# Antibody variants against prephenate dehydrogenase

The target is a bacterial prephenate dehydrogenase, possibly a single domain of it: MPHSHLIEQLKENLQLAYRQAIDADAKLDELKKAGHGKFTTIFTQDEGFTSRSNRFGPYVQELADEMTKLPRQGDGLAPALESFVRKLGVLLQTLQAFKSQAK

The starting antibody Fv follows, with each chain numbered sequentially (H: marks heavy-chain residues, L: light-chain residues, and target residues have no prefix): VH: EVQLVQSGAEVKKPGESLKISCKGSGYTTFRVYVGWVRQMPGKGLEWMGIIHLEFGDTRYSPSFQGQVTISADKSITTAYLQWSSLKASDTAMYYCARYKHLVVAYFDHWGQGTLVTVSS VL: DIVMTQTPLSSPVTLGQPASISCRSSQSLLNEVGNNLLYWLQQRPGQPPRLLIYQADSRFSGVPDRFSGSGAGTDFTLKISRVEAEDVGVYYCMQTVQDPWTFGGGTKVEIK

Predicted complex (target, then binder):
Amino acid sequence: MPHSHLIEQLKENLQLAYRQAIDADAKLDELKKAGHGKFTTIFTQDEGFTSRSNRFGPYVQELADEMTKLPRQGDGLAPALESFVRKLGVLLQTLQAFKSQAK
Amino acid sequence: EVQLVQSGAEVKKPGESLKISCKGSGYTTFRVYVGWVRQMPGKGLEWMGIIHLEFGDTRYSPSFQGQVTISADKSITTAYLQWSSLKASDTAMYYCARYKHLVVAYFDHWGQGTLVTVSS
Amino acid sequence: DIVMTQTPLSSPVTLGQPASISCRSSQSLLNEVGNNLLYWLQQRPGQPPRLLIYQADSRFSGVPDRFSGSGAGTDFTLKISRVEAEDVGVYYCMQTVQDPWTFGGGTKVEIK
């Protein structure tokens, strides 16, 4: 299994993204109640996401679904992993950038 | 301070190639796009396309697809607009603009413009 | 393509008086989460455009409160409550709800 360590690390990072997305969505709710936000769709097709939401949770769920659908092997695995890694990285970095804005 | 500084004015002949630049400073490439906008003499604004500075993914207006190339060098936070063969109808002012997309998205900074004149 | 129609083409205004600019789109500018992706830009003579209003009614940082935006769906308005000399220029509406992104034809505001 040439990618098993990478897939395990990606699962751990996805769990981190899930927990951070809960906190971020709660913060978005606070900002919205305080009158601070007409939040747009957070990610677009430019970052490879198909979900269209102004919350972080649906994007974590999109990646979770993609994790379960990864090809076990063959020509499709490497491009799917590359896409997944890119999307997860953007998600985690965006969650961190949003958290830092709270200061 | 966020700034977009474009390359200087160009005077060219039809058939010549050209690459103009838009250099950013005071920001990182993370979730930042640069858009290119044409303004023909005495006319309004036309969206040409947009590029993701970090990943290089581009989208073009159909009117400009195949007519220009948009590219970027993320190491120097610079976007480019280039023609392989200029036409007299390419005479215009060209603006770049930073499009920032986090939880709100908008063009927040514009370059000073690059005047391109194409005449025989 | 979404066609953006601005009226009037020219708006000569006496200093201190209000100005109102209309922008109508051929299709709704609401995105999937209910935001109107309509922007107002100002281009002063000899200058690049600058952002005034984003998402139909939100003032961008540093924009004076005499500028206000309103509207939804296909029908939008920019108002200047009291026109000042520095407000001379061309105003454009712009949509980003679908590619290609499109602008209105512009409205020239000038002092009479």
């Amino acid at each position: 299994m040439p990618h098993s360590h990478l897939i395990e690390q990606l699962k751990e990072n996805l769990q981190l993204a899930y927990r951070q997305a809960i906190d971020a969505d709660a913060k978005l709710d606070e900002l919205k109640k305080a009158g601070h936000g007409k939040f747009t769709t957070i990610f677009t097709q430019d970052e490879g996401f198909t979900s269209r939401s102004n919350r972080f949770g649906p994007y974590v769920q999109e990646l979770a679904d993609e994790m379960t659908k990864l090809p076990r092997q063959g020509d499709g695995l490497a491009p799917a992993l590359e896409s997944f890694v890119r999307k997860l990285g953007v998600l985690l970095q965006t969650l961190q950038a949003f958290k830092s804005q709270a200061k | 301070e966020v700034q977009l500084v474009q390359s200087g004015a160009e005077v060219k002949k039809p058939g010549e190639s050209l690459k103009i630049s838009c250099k950013g400073s005071g920001y990182t490439t993370f979730r930042v796009y640069v858009g290119w906008v044409r303004q023909m003499p005495g006319k309004g604004l036309e969206w040409m396309g947009i590029i993701h500075l970090e990943f290089g993914d581009t989208r073009y207006s159909p009117s400009f697809q195949g007519q220009v190339t948009i590219s970027a060098d993320k190491s120097i936070t610079t976007a480019y607009l280039q023609w392989s063969s200029l036409k007299a109808s390419d005479t215009a002012m060209y603006y770049c603009a930073r499009y920032k997309h986090l939880v709100v998205a908008y063009f927040d900074h514009w370059g000073q413009g690059t005047l391109v004149t194409v005449s025989s | 393509d979404i066609v953006m129609t601005q009226t009037p083409l020219s708006s000569p205004v006496t200093l201190g008086q209000p100005a109102s600019i209309s922008c109508r789109s051929s299709q709704s500018l609401l995105n999937e989460v209910g935001n109107n992706l309509l922007y107002w830009l100002q281009q002063r003579p000899g200058q690049p455009p600058r952002l005034l209003i984003y998402q139909a009614d939100s003032r961008f940082s540093g924009v004076p409160d005499r500028f206000s935006g309103s509207g939804a769906g296909t029908d939008f308005t920019l108002k200047i409550s009291r026109v000042e000399a520095e407000d001379v220029g061309v105003y454009y509406c712009m949509q980003t709800v679908q590619d290609p992104w499109t602008f209105g034809g512009g409205t020239k505001v000038e002092i009479k």

All structures and changes in binding are computed predictions, unconfirmed by measurement.

## Trial 1: V to Y at position H:104

Replacing V with Y at H:104, in CDR-H3, is predicted to leave binding about the same. The valine only grazes K38 and T40, whereas tyrosine lies against K38 and F39 and hydrogen-bonds to the backbone of target H36. Hydrogen bonds from H:Y33 to E47 and from L:N31 to T40 disappear, which may cancel the gain. The starting design remains the running best.

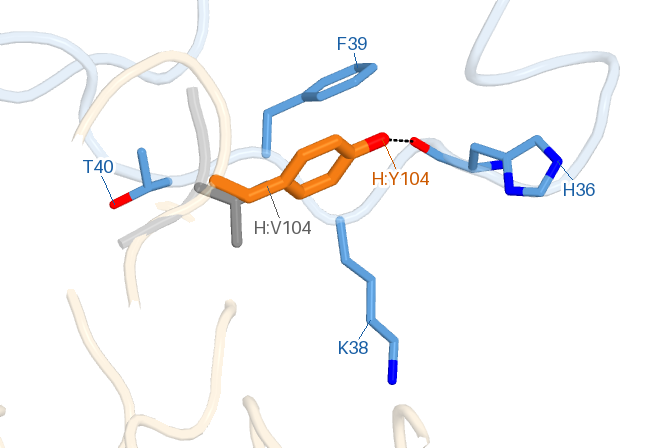
V (gray) to Y (orange) at H:104, with target residues H36, K38, F39 and T40 in blue. Dashes in these pictures mark polar contacts in a single prediction; the discussion ignores those that don't recur across predictions.

## Trial 2: F to M at position H:55

F to M at H:55, in CDR-H2, is predicted to impair binding and is not kept. The phenylalanine rests on R86 and V90, on a target helix. The methionine variant cannot be placed reliably, so its contacts are unknown, but a flexible chain may cover this surface less well than a flat ring.

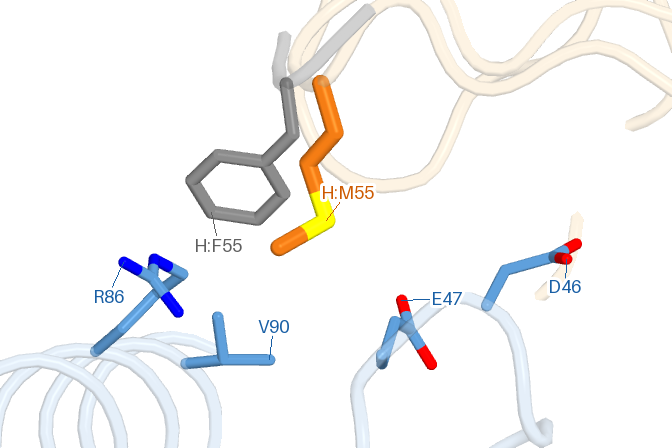
F to M at H:55, with target D46, E47, R86 and V90.

## Trial 3: D to T at position H:57, V to L at H:103, D to N at L:57

Together, D to T at H:57, V to L at H:103 and D to N at L:57 are predicted to improve binding. H:T57 gives up a salt bridge with R86 to lie against D46 and hydrogen-bond to its backbone. H:L103 keeps the valine's contacts with F39 and F98 and its backbone hydrogen bond with T40. L:N57 holds K38 by a hydrogen bond in place of a salt bridge.

Nearby, H:H52 engages D46 and E47, and H:Y33 shifts its hydrogen bond from E47 to T44. Removing a negative charge beside the acidic D46 and E47 may help, although no replacement can be credited alone. All three enter the running best.

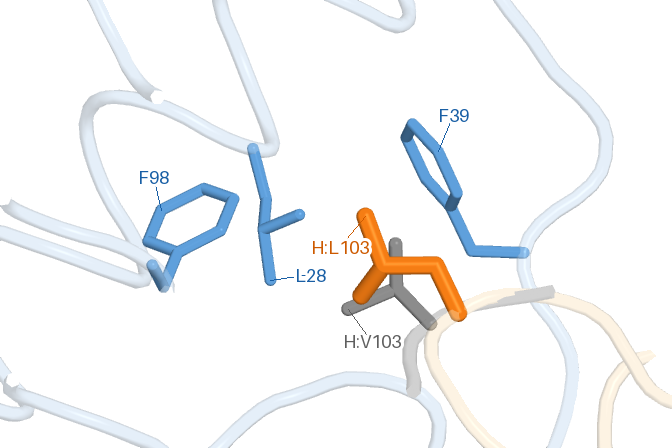
V to L at H:103, with target L28, F39 and F98.

## Trial 4: N to W at position L:35

N to W at L:35, in CDR-L1, is predicted to impair binding greatly. In this model of the running best, the asparagine sits lightly against K38, F39 and T40. The tryptophan variant yields no dependable structure; its indole may be too large to fit beside this loop. Asparagine stays.

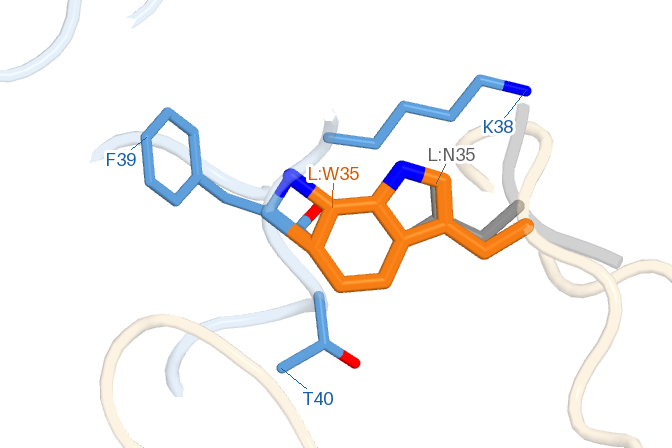
N to W at L:35, with target K38, F39 and T40.

## Trial 5: H to N at position H:52

Changing H to N at H:52 is predicted to impair binding severely, so histidine is retained. Its ring lies against D46 and E47 and hydrogen-bonds to E47. The variant's contacts are uncertain, but the shorter amide plausibly cannot supply the same reach and surface.

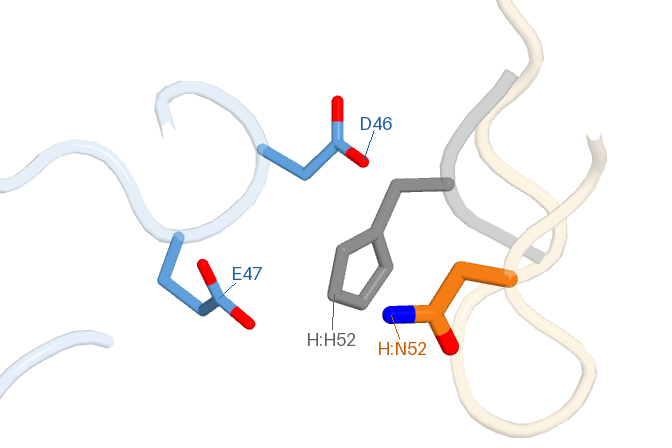
H to N at H:52, with target D46 and E47.

## Trial 6: N to D at position L:31

N to D at L:31 is predicted to improve binding and joins the running best. Asparagine brushes T40 and T41, and aspartate only T40. Elsewhere, H:Y33 gains a hydrogen bond to D46 and L:Q55 settles against K38. The local contacts do not explain the result, though a negative charge may suit a region that carries K38 and R52.

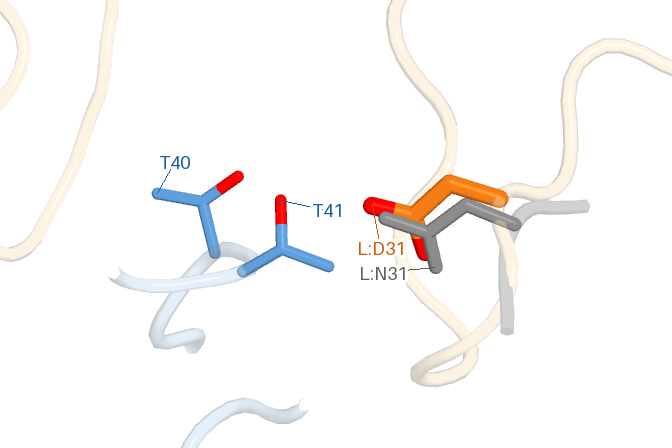
N to D at L:31, with target T40 and T41.

## Trial 7: R to S at position H:31

R to S at H:31, in CDR-H1, is predicted to impair binding greatly. Arginine forms a salt bridge with E47, hydrogen-bonds to the I42 backbone and runs along F43, V90 and T94. Serine just reaches T94, and H:H52 and H:F55 also lose hold of E47. The long cationic side chain appears to organize this patch, and it is kept.

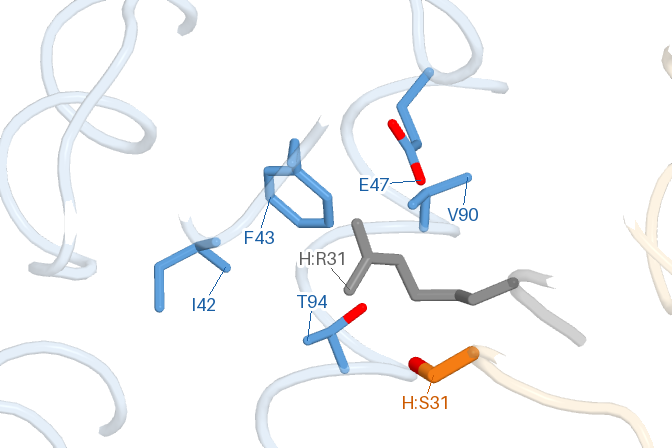
R to S at H:31, with target I42, F43, E47, V90 and T94.

## Trial 8: N to F at position L:35

The replacement of N by F at L:35 is predicted to impair binding sharply and is dropped. In the running best, asparagine now contacts K38 and hydrogen-bonds to the F39 backbone. Phenylalanine lies against the same residues but cannot make that bond. Taken with the tryptophan result, this suggests a site suited to a small polar side chain.

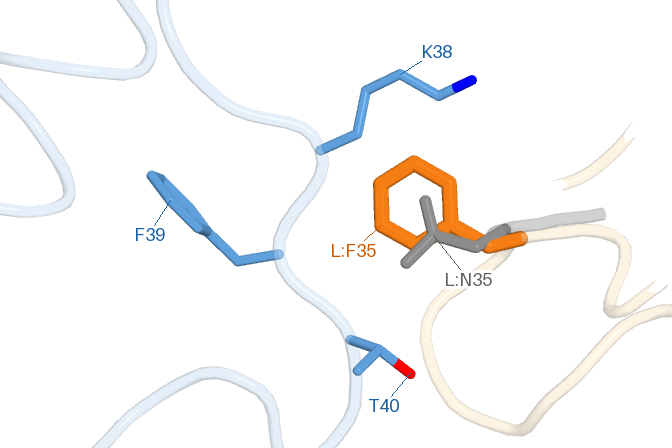
N to F at L:35, with target K38, F39 and T40.

## Trial 9: F to Y at position H:30, L to V at H:102 and H:103

Combining F to Y at H:30 with L to V at both H:102 and H:103 is predicted to impair binding greatly. H:Y30 keeps the ring's contacts with Q93 and T94 and adds hydrogen bonding to T94. H:V102 still grazes I42 but no longer T40, T94 or Q101, while H:V103 retains the leucine's partners. H:H101 loses contact with T44. Shorter side chains may fill the interface less well, but the effects cannot be separated. The running best stands.

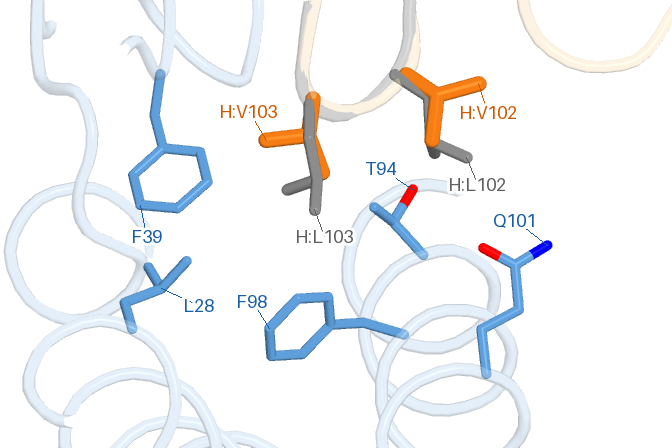
L to V at H:102 and H:103, with target L28, F39, T94, F98 and Q101.

## Trial 10: R to H at position H:31

R to H at H:31 is predicted to impair binding. Histidine contacts and hydrogen-bonds to T94, which may explain why it fares less badly than serine. It lacks the arginine's links to I42, F43, E47 and V90, however, and H:H52 and H:F55 again release E47. Arginine stays.

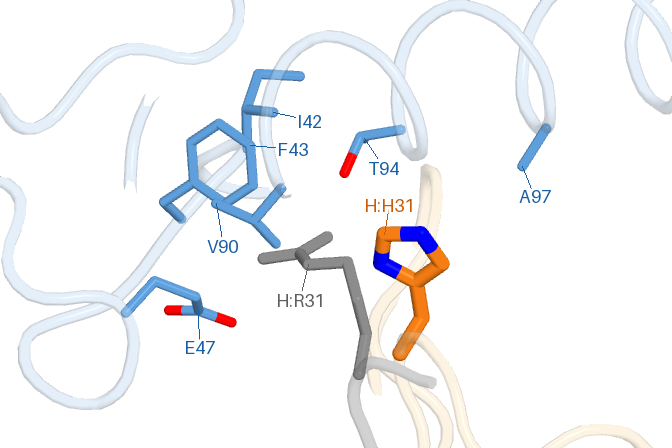
R to H at H:31, with target I42, F43, E47, V90 and T94.

## Trial 11: F to K at position H:55

Changing F to K at H:55 is predicted to impair binding severely and is not carried forward. Lysine hydrogen-bonds to the D46 backbone but gives up the ring's contacts with E47 and R86, and H:H52 loses E47. As with methionine, a flexible chain seems a poor substitute for the ring, and a positive charge near R86 may add to the cost.

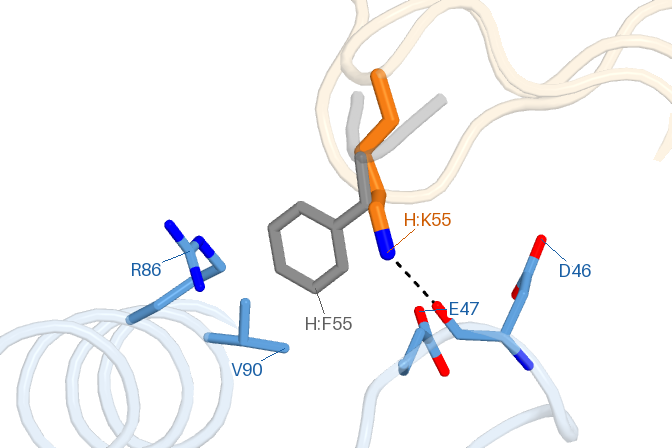
F to K at H:55, with target D46, E47, R86 and V90.

## Trial 12: F to N at position H:30, T to Y at H:57, E to N at L:32

F to N at H:30, T to Y at H:57 and E to N at L:32 are jointly predicted to impair binding. H:N30 keeps Q93 but loses T94. H:Y57 lies against D46 and E47 without the threonine's bond to the D46 backbone, and H:H52 parts from E47. L:N32 trades a salt bridge with R52 for a hydrogen bond to its backbone. Any of these losses could contribute, and none of the replacements is kept.

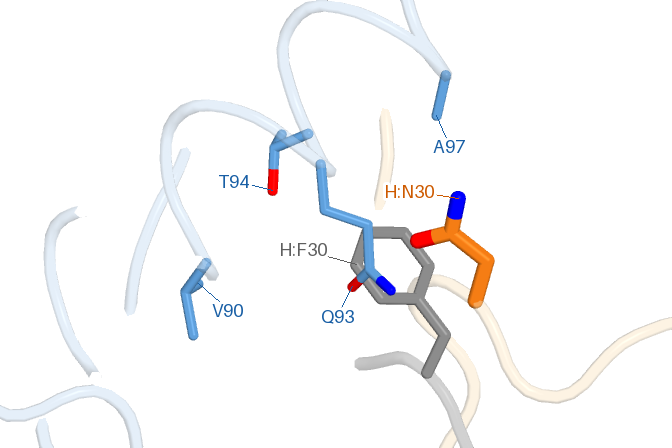
F to N at H:30, with target V90, Q93, T94 and A97.

## Trial 13: V to L at position L:33

With V to L at L:33, predicted binding is essentially unchanged. Either side chain nestles against T40, T41, S53 and N54, so the extra carbon seems to be tolerated without adding anything. The running best keeps valine.

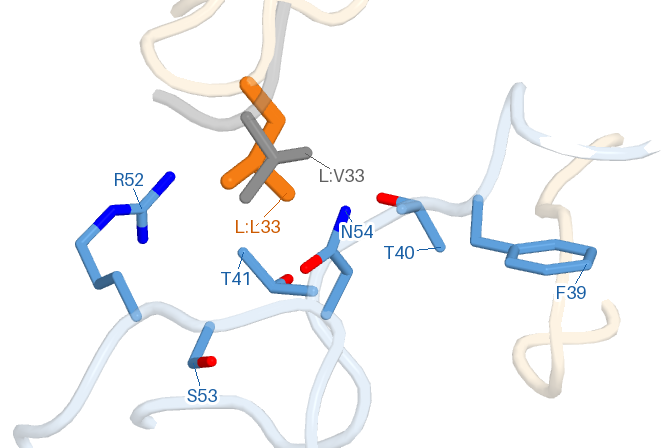
V to L at L:33, with target T40, T41, S53 and N54.

## Trial 14: E to Q at position H:54

E to Q at H:54 is predicted to improve binding and gives a new running best. Glutamate has no lasting contact with the target, and glutamine only skims V90 and Q93. Such light contact explains little. A plausible inference is that losing a negative charge eases the approach of CDR-H2 to D46 and E47.

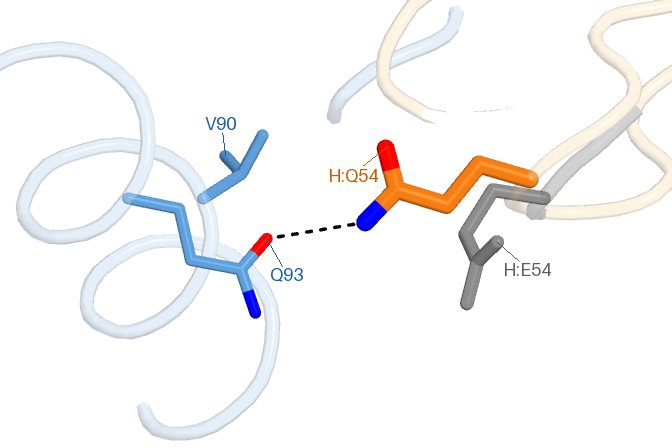
E to Q at H:54, with target V90 and Q93.

## Trial 15: H to W at position H:52, F to Q at H:55, R to H at H:59

As a set, H to W at H:52, F to Q at H:55 and R to H at H:59 are predicted to impair binding greatly. H:W52 still covers D46 and E47 but lacks the hydrogen bond to E47. H:Q55 sustains none of the ring's contacts with E47, R86 and V90. H:H59 meets D46 with a hydrogen bond instead of a salt bridge, and H:T57 loses D46 as well. The losses span CDR-H2 and cannot be assigned to one replacement. The running best is unchanged.

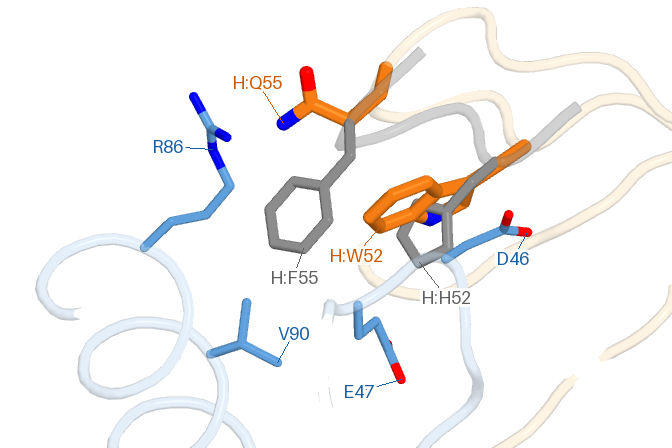
H to W at H:52 and F to Q at H:55, with target D46, E47, R86 and V90.

## Trial 16: R to N at position H:31

R to N at H:31 is predicted to impair binding sharply, and arginine is retained. Asparagine merely brushes T94, forfeiting the E47 salt bridge, the bond to the I42 backbone and the contacts with F43 and V90. H:H52 and H:F55 also lose contacts. Like serine and histidine, it probably lacks the necessary length and charge.

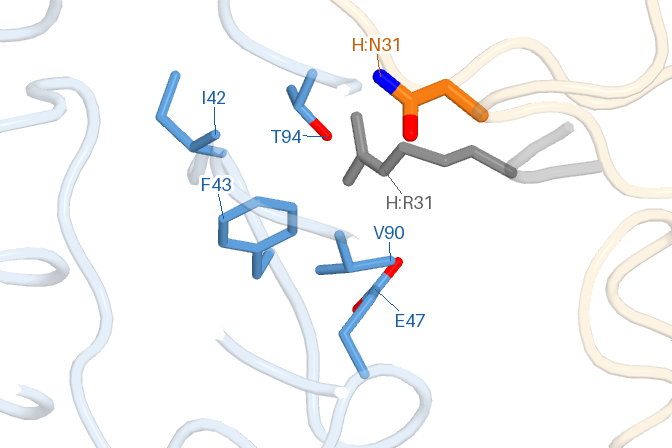
R to N at H:31, with target I42, F43, E47, V90 and T94.

## The resulting design

The overall best is the design from trial 14: VH: EVQLVQSGAEVKKPGESLKISCKGSGYTTFRVYVGWVRQMPGKGLEWMGIIHLQFGTTRYSPSFQGQVTISADKSITTAYLQWSSLKASDTAMYYCARYKHLLVAYFDHWGQGTLVTVSS VL: DIVMTQTPLSSPVTLGQPASISCRSSQSLLDEVGNNLLYWLQQRPGQPPRLLIYQANSRFSGVPDRFSGSGAGTDFTLKISRVEAEDVGVYYCMQTVQDPWTFGGGTKVEIK

It carries E to Q at H:54, D to T at H:57, V to L at H:103, N to D at L:31 and D to N at L:57. Together these are predicted to improve binding greatly over the start, and the interface is modelled with moderate confidence.

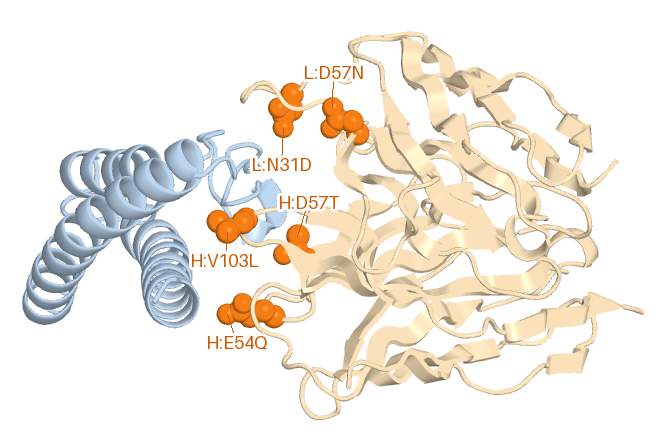
The final complex, with the target pale blue, the binder pale orange and side chains that differ from the start as orange spheres.

## What this target wants from a binder

Around the acidic D46 and E47, the predictions favor a long, cationic arginine at H:31, a hydrogen-bonding histidine at H:52 and an aromatic ring at H:55 that extends to R86 and V90. They also favor neutral glutamine over glutamate at H:54. Threonine at H:57 and arginine at H:59 engage D46, but the evidence for them comes only from combined replacements. The same caution applies to phenylalanine at H:30 and leucines at H:102 and H:103.

On the light chain, the predictions favor a small polar residue at L:35 to meet the F39 backbone, aspartate at L:31, and either valine or leucine at L:33. Glutamate at L:32 pairs with R52, though it is not tested alone.

The changes to avoid are shortening H:R31 or H:H52, exchanging the H:F55 ring for a flexible chain, and placing an aromatic side chain at L:35. A new hydrogen bond is not enough to improve predicted binding when the network around E47 comes apart.